The binder, a nanobody, covers a surface of a deazaflavin-dependent nitroreductase family protein from the Terrabacteria group, where leucine, isoleucine and proline side chains lie beside a glycine-rich loop and a helix bearing arginines and aromatics. All structures and binding outcomes here were computed, and none was measured in an assay.

Target sequence: MAIYRATDGRLAGHELGLALCLLTTTGRKSGLSRTTPLIFMADDARLVLVASQGGLPTHPMWFLNLRANPDVRVQIRAQTRSMRARVADETERTQLWPRLTAHNPRWARYQSWTDRVIPVVICEPT

Starting nanobody: QVQLVESGGGLVQAGGSLRLSCAASGFTFSRQIVAWFRRAPGKEREFVAAIQGVLGDTYYADSVKGRFTISRDHAKNTVSLQMNSLRPEDTAVYYCAAGPLDDSPGRRERLYDYWGQGTRVTVSA

Here is the predicted structure of the unmutated complex.
Amino acid sequence: MAIYRATDGRLAGHELGLALCLLTTTGRKSGLSRTTPLIFMADDARLVLVASQGGLPTHPMWFLNLRANPDVRVQIRAQTRSMRARVADETERTQLWPRLTAHNPRWARYQSWTDRVIPVVICEPT
Amino acid sequence: QVQLVESGGGLVQAGGSLRLSCAASGFTFSRQIVAWFRRAPGKEREFVAAIQGVLGDTYYADSVKGRFTISRDHAKNTVSLQMNSLRPEDTAVYYCAAGPLDDSPGRRERLYDYWGQGTRVTVSA
């Protein structure tokens, strides 16, 4: 947290290639804010996230949280924005997946490790 | 060139403490998942502890929870494993590993692209 916030993501966001955001969700049981660093793909004004959990068969908590409360905050570098998250439907996922795996090839490998259809999350500005 | 170098291993009596250190060159730990794994004689390599991402979330194997603490020093570009209350079953070669950040707790060794040579820890009864 401290180094990302102090450098506005510069030191933490770009080493070894892929840019990171900080996603803040509301805990679905606790109501408390939860912040997770994630690789994202920009899509015009939208941000696209992948709930990969490294290919484990269970969904990550941040995904469960945003299904319960889709109002999220996203920090990229120095800027934090309020956004609304939704799960991509099957058609949207099919259209986005080739771009996502070109952006981060590890996501294709993670999908091959699980029978869970790894969800794709679209965050739109509010 | 990315290199990981472990240090701090040695011989210690049961109940004692050691601090392992992992130094990186060729990259900065601040954006990686970094873990310690260990391989005891005759056994498969197993997960010990990980520190994930820029937020510093930590994860531990059940067998070391409460006794071991993983920490990161950004200024020195090192990750450390403080090992307290050591037991003979902690005897192993300890390996530092680093990989790209993802949303995994980092327990699987196939997530890691870079590995050190290992440092031996021997805990005598």

Numbering is sequential along each chain, not by an antibody scheme. Mutations were always in the binder, made on the best design so far, which I call the reference.

The first variant combined P100L and L101I in CDR3, where P100 touched target R106 and L101 touched target L20 and P37. Predicted binding moved upward, and both mutations were kept. The pose shifted: L100 settled against target L18, L20 and I39, while I101 had no stable partner. Covering that hydrophobic patch probably helped, though neither mutation was tested alone.

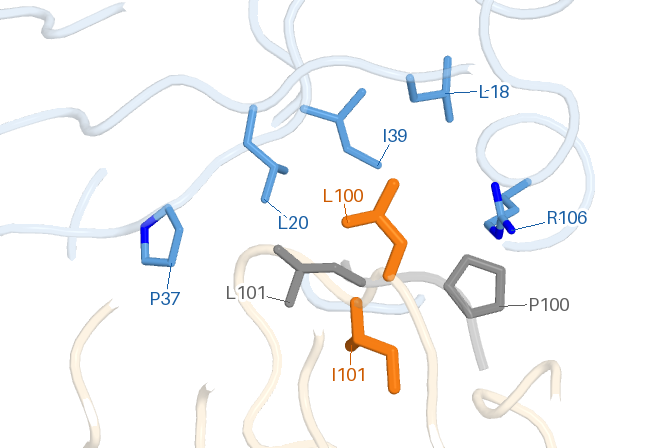
P100L and L101I near target L18, L20, P37, I39 and R106, with old side chains gray, new ones orange and target residues blue. Only one of the repeated predictions is pictured each time, with dashes for its possible hydrogen bonds; the text goes by what most predictions agree on, which may be fewer bonds.

Next came V54S in CDR2 with D102L in CDR3. V54 grazed target L20 and L22, while D102 lay against target L38 and I39, hydrogen-bonding to the latter's backbone. With these mutations, the predicted complex was far weaker, and no reliable pose emerged. Leucine's side chain cannot make that hydrogen bond, but V54S may share the blame.

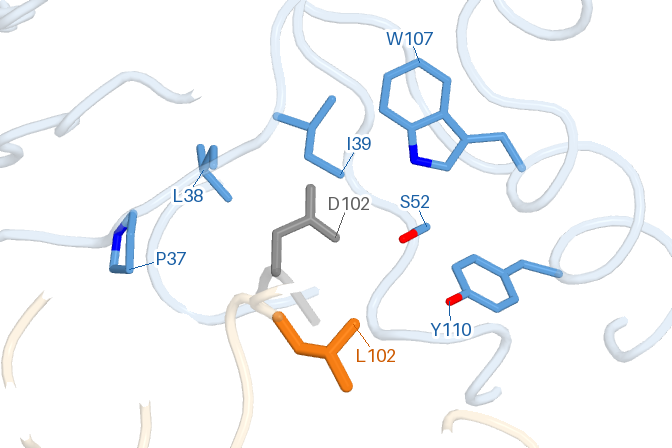
D102L near target L38, I39, S52 and Y110.

R110F replaced a CDR3 arginine resting on target W113. Predicted binding deteriorated sharply against the reference, and the binder could not be placed with confidence. Arginine can form a cation-pi interaction with tryptophan, which may be why a neutral ring was no substitute.

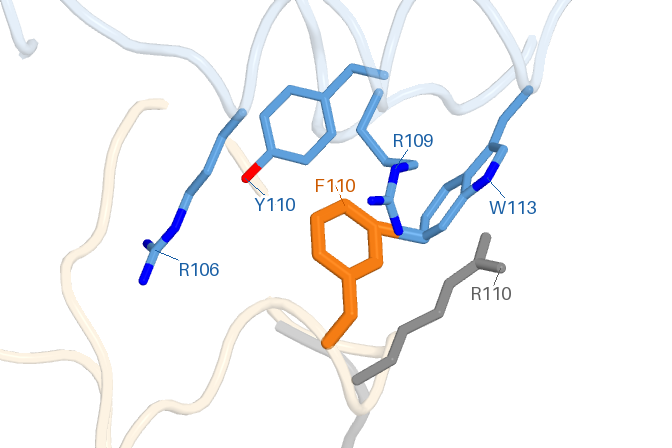
R110F near target R106, R109, Y110 and W113.

L55W in CDR2 was paired with D103S in CDR3. L55 touched target T35 and P37, while D103 touched target L38 and W62 and hydrogen-bonded to S52 and Q53. This variant lost a great deal of predicted affinity and had no dependable pose. Crowding by tryptophan and loss of the aspartate's hydrogen bonds were both plausible causes.

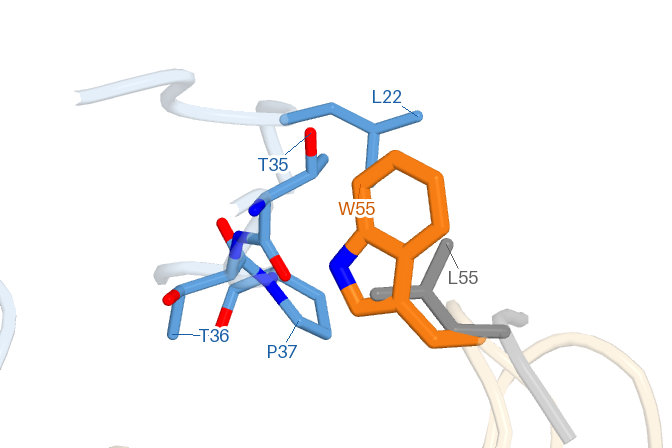
L55W, laid onto the earlier design's pose, near target L22, T35, T36 and P37.

V54Y enlarged the CDR2 valine that grazed target L20 and L22. Predicted binding hardly moved, so the reference stayed. Tyrosine packed against both leucines and target P37, but the added contact brought no evident benefit.

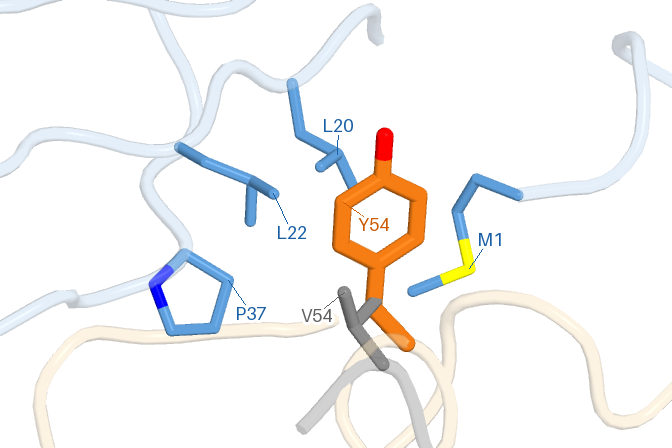
V54Y near target M1, L20, L22 and P37.

L100Y and R108S both changed CDR3. L100 sat on target L18, L20 and I39, while R108 touched target L56 and hydrogen-bonded to the G54 backbone. When they were introduced, the modelled complex was weaker. Y100 kept the leucine's partners and added target E15 and L16, whereas S108 made no lasting contact. Releasing the target's glycine-rich loop seemed the likelier cost.

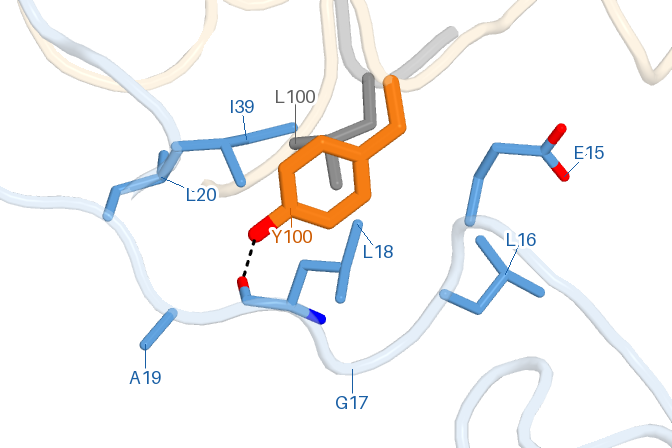
L100Y near target E15, L16, L18, L20 and I39.

R110V returned to the CDR3 arginine on target W113. Computed binding fell far below the reference, with no trustworthy pose. Since valine and phenylalanine fared alike, hydrophobicity alone apparently could not replace arginine's reach or charge.

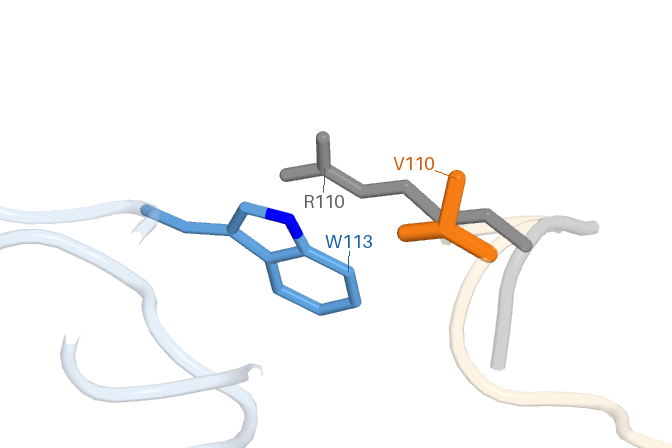
R110V near target W113.

F27W in CDR1 came with L55M in CDR2. F27 had no stable partner, and L55 touched target T35 and P37. The variant lost predicted affinity. W27 only brushed target A12, and M55 kept P37 but lost T35. Leucine may fit that strand better, although the two effects were not separated.

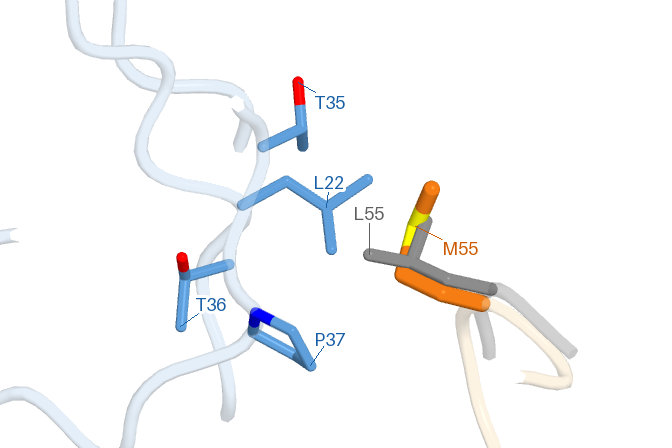
L55M near target L22, T35, T36 and P37.

R107L changed a CDR3 arginine with no persistent target contact. Predicted binding moved downward. Leucine found no partner either. Elsewhere, binder D103 lost target L38, while binder D113 gained a salt bridge to target R109. These mixed changes did not explain the result.

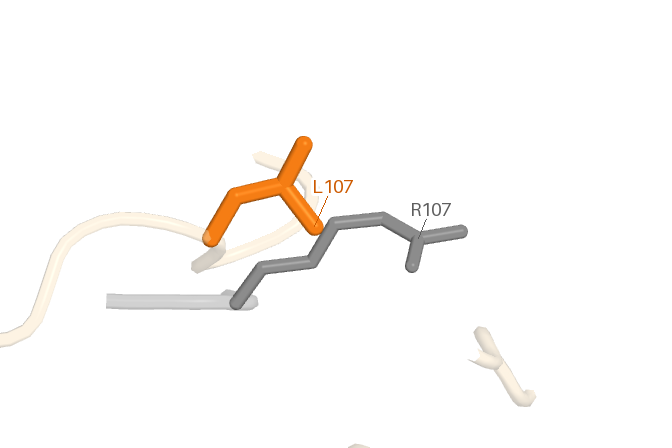
R107L, with no target residue close enough to draw.

R31L replaced a CDR1 arginine that formed a salt bridge with target D8 and touched L20. With leucine there, the predicted complex was tighter, and this became the reference. L31 packed against target R10, L11 and L20, suggesting that nonpolar contact was worth more here than the salt bridge.

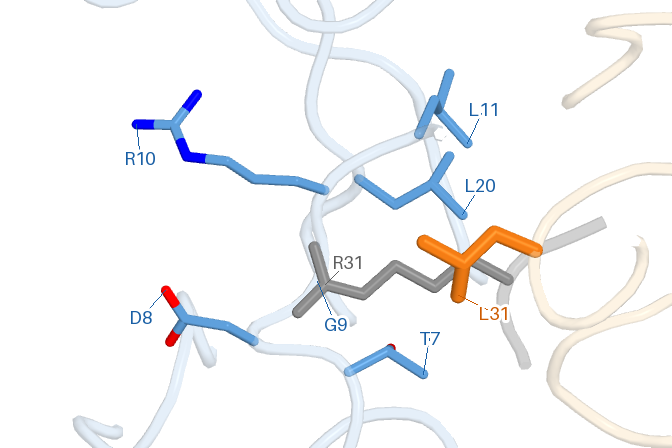
R31L near target D8, R10, L11 and L20.

L100T altered the CDR3 leucine, which by then touched target L11, E15 and R106. Predicted binding deteriorated relative to the reference. Threonine contacted target I39 and R106 but not L11 or E15. A smaller, more polar side chain probably filled this site less well.

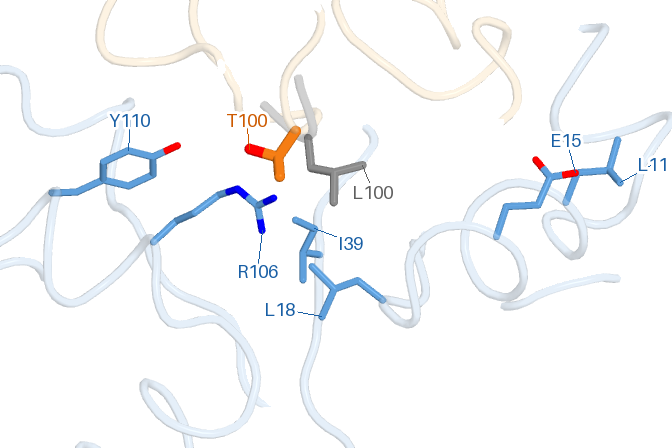
L100T near target L11, E15, I39 and R106.

R108S, on its own, removed the CDR3 arginine holding the target's G54 backbone and L56. The variant lost computed affinity. Serine made no stable contact, presumably being too short to reach the loop, which supported the earlier reading of L100Y with R108S.

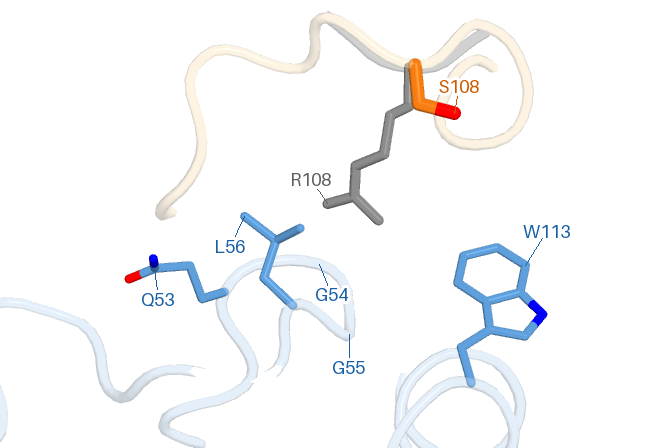
R108S near target Q53, G54, G55 and L56.

S30Q in CDR1 was combined with Y114T in CDR3. S30 grazed target I3, and Y114 hydrogen-bonded to target E15. Predicted binding went down. Q30 packed against target I3 and T7, but T114 had no partner and binder D103 lost target W62. Those losses may have outweighed the new packing.

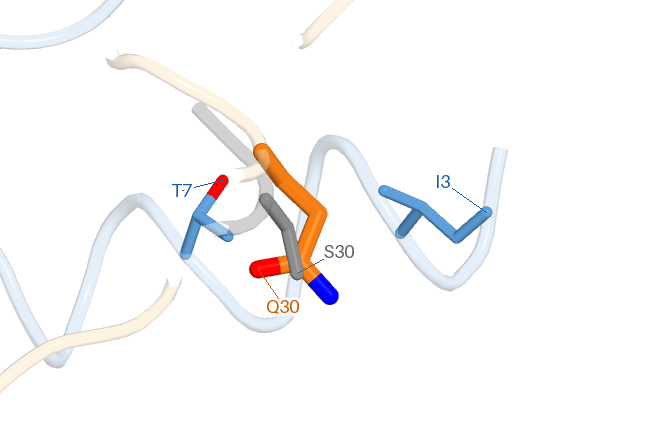
S30Q near target I3 and T7.

Q32Y in CDR1 came with G53V in CDR2. Q32 had no lasting contact, and G53 brushed target I3. Once both were introduced, the modelled complex was tighter, and they were carried forward. Y32 only grazed target E15 and L16, and V53 had no stable partner. The pose shifted, however, bringing binder L31, Q52 and V54 onto target L18, P37 and L20 respectively, while binder L111 left target Y110 and W113. The benefit was probably indirect and could not be assigned to either mutation.

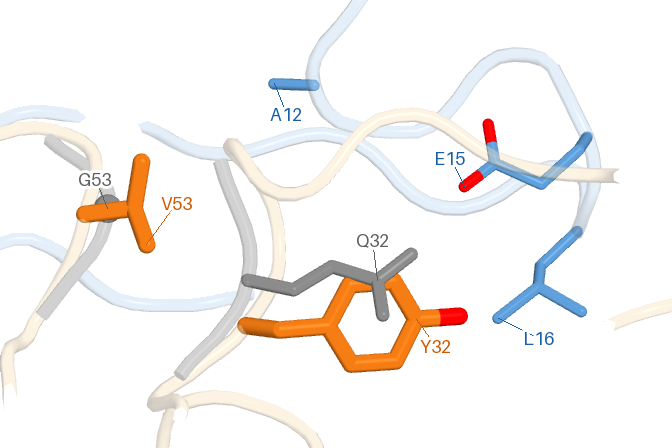
Q32Y and G53V near target A12, E15 and L16.

R108S was then paired with E109P in CDR3. R108 still held target G54 and L56, while E109 had no regular partner. Predicted binding dropped far below the reference. Neither new residue engaged the target, and binder V54 and D102 lost target P37 and Y110 respectively. Proline may have distorted CDR3, compounding the loss of arginine.

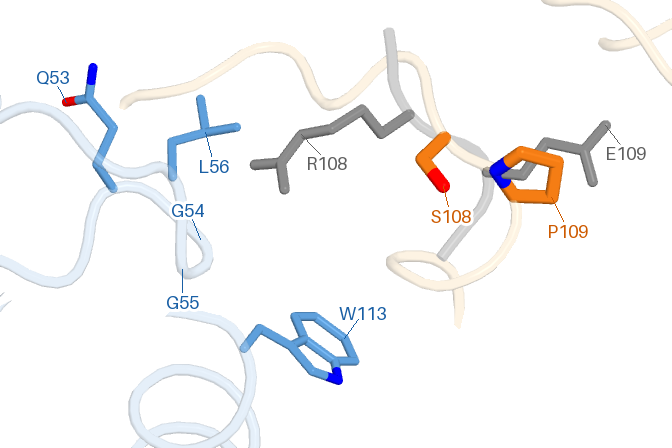
R108S and E109P near target G54, L56 and W113.

D103L replaced the CDR3 aspartate now lying against target T36 and W62. This variant suffered a large loss of predicted affinity. Leucine only skimmed target Y110, and binder D102 and R108 lost their hydrogen bonds to the backbone of the glycine-rich loop. The aspartate probably helped position those residues.

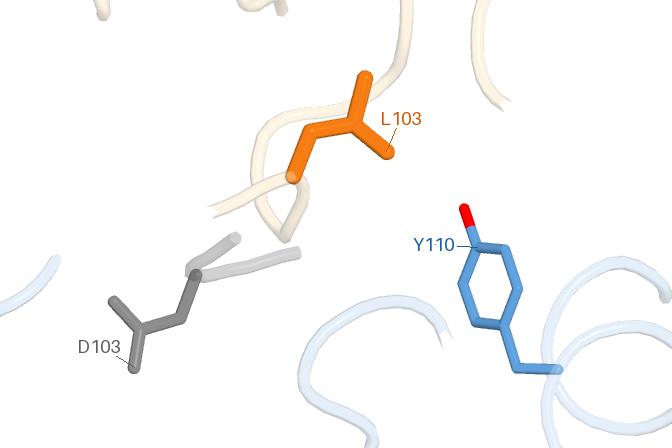
D103L near target Y110, with the old binder laid onto the new pose.

Y32L in CDR1 was combined with R110G in CDR3. Y32 grazed target E15 and L16, and R110 rested on target W113. Predicted binding moved downward. In a shifted pose, L32 packed against target L11, L20 and I39, and the G110 backbone hydrogen-bonded to target R109. However, position 110 no longer touched W113, and binder L31 and V54 both lost target L20. The new packing seemingly displaced existing contacts instead of adding to them.

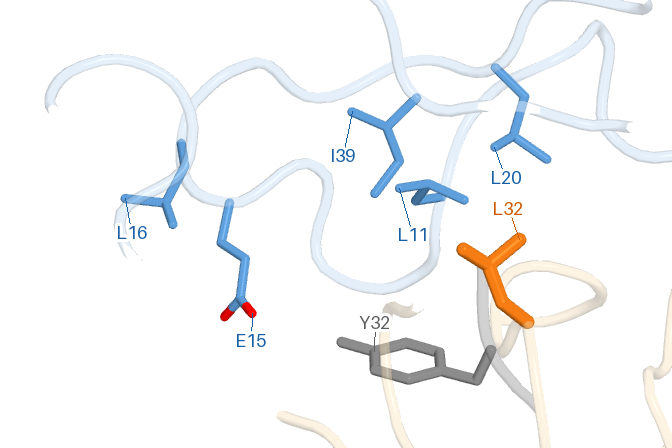
Y32L near target L11, E15, L16, L20 and I39.

The best design overall carried R31L, Q32Y, G53V, P100L and L101I. It was predicted to bind far better than the starting nanobody, with a confidently modelled interface.

Final sequence: QVQLVESGGGLVQAGGSLRLSCAASGFTFSLYIVAWFRRAPGKEREFVAAIQVVLGDTYYADSVKGRFTISRDHAKNTVSLQMNSLRPEDTAVYYCAAGLIDDSPGRRERLYDYWGQGTRVTVSA

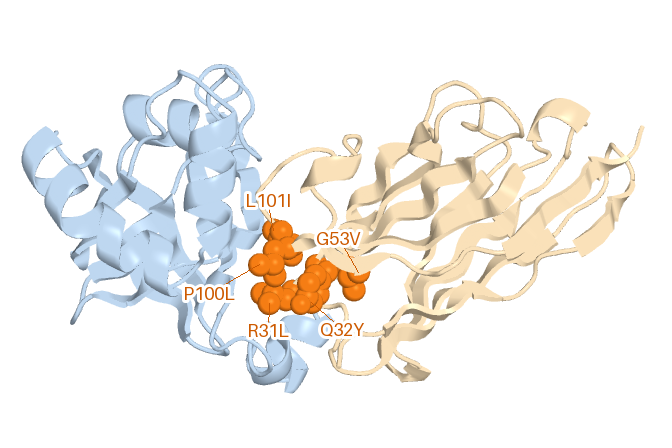
The whole final complex, with the target pale blue, the binder pale orange and side chains that differ from the start as orange spheres.

For this target, the predictions favor aliphatic side chains over its L18, L20, P37 and I39 patch, supplied by binder leucines 31 and 100 with V54, L55 and I101 alongside. At the target's S52 to L56 loop they favor hydrogen-bonding partners, namely binder D102 and R108, supported by D103 against target W62. On the neighboring helix, they favor binder R110 against target W113, with binder D113 paired to target R106 and R109. Binder Y32 and V53 are best kept together despite their sparse contacts.

The predictions argue against hydrophobic replacements at binder positions 103, 107 and 110, shortening R108, or putting threonine at 100. Extra bulk deserves caution too, since tyrosine at 54 touched more of the target without improving predicted binding.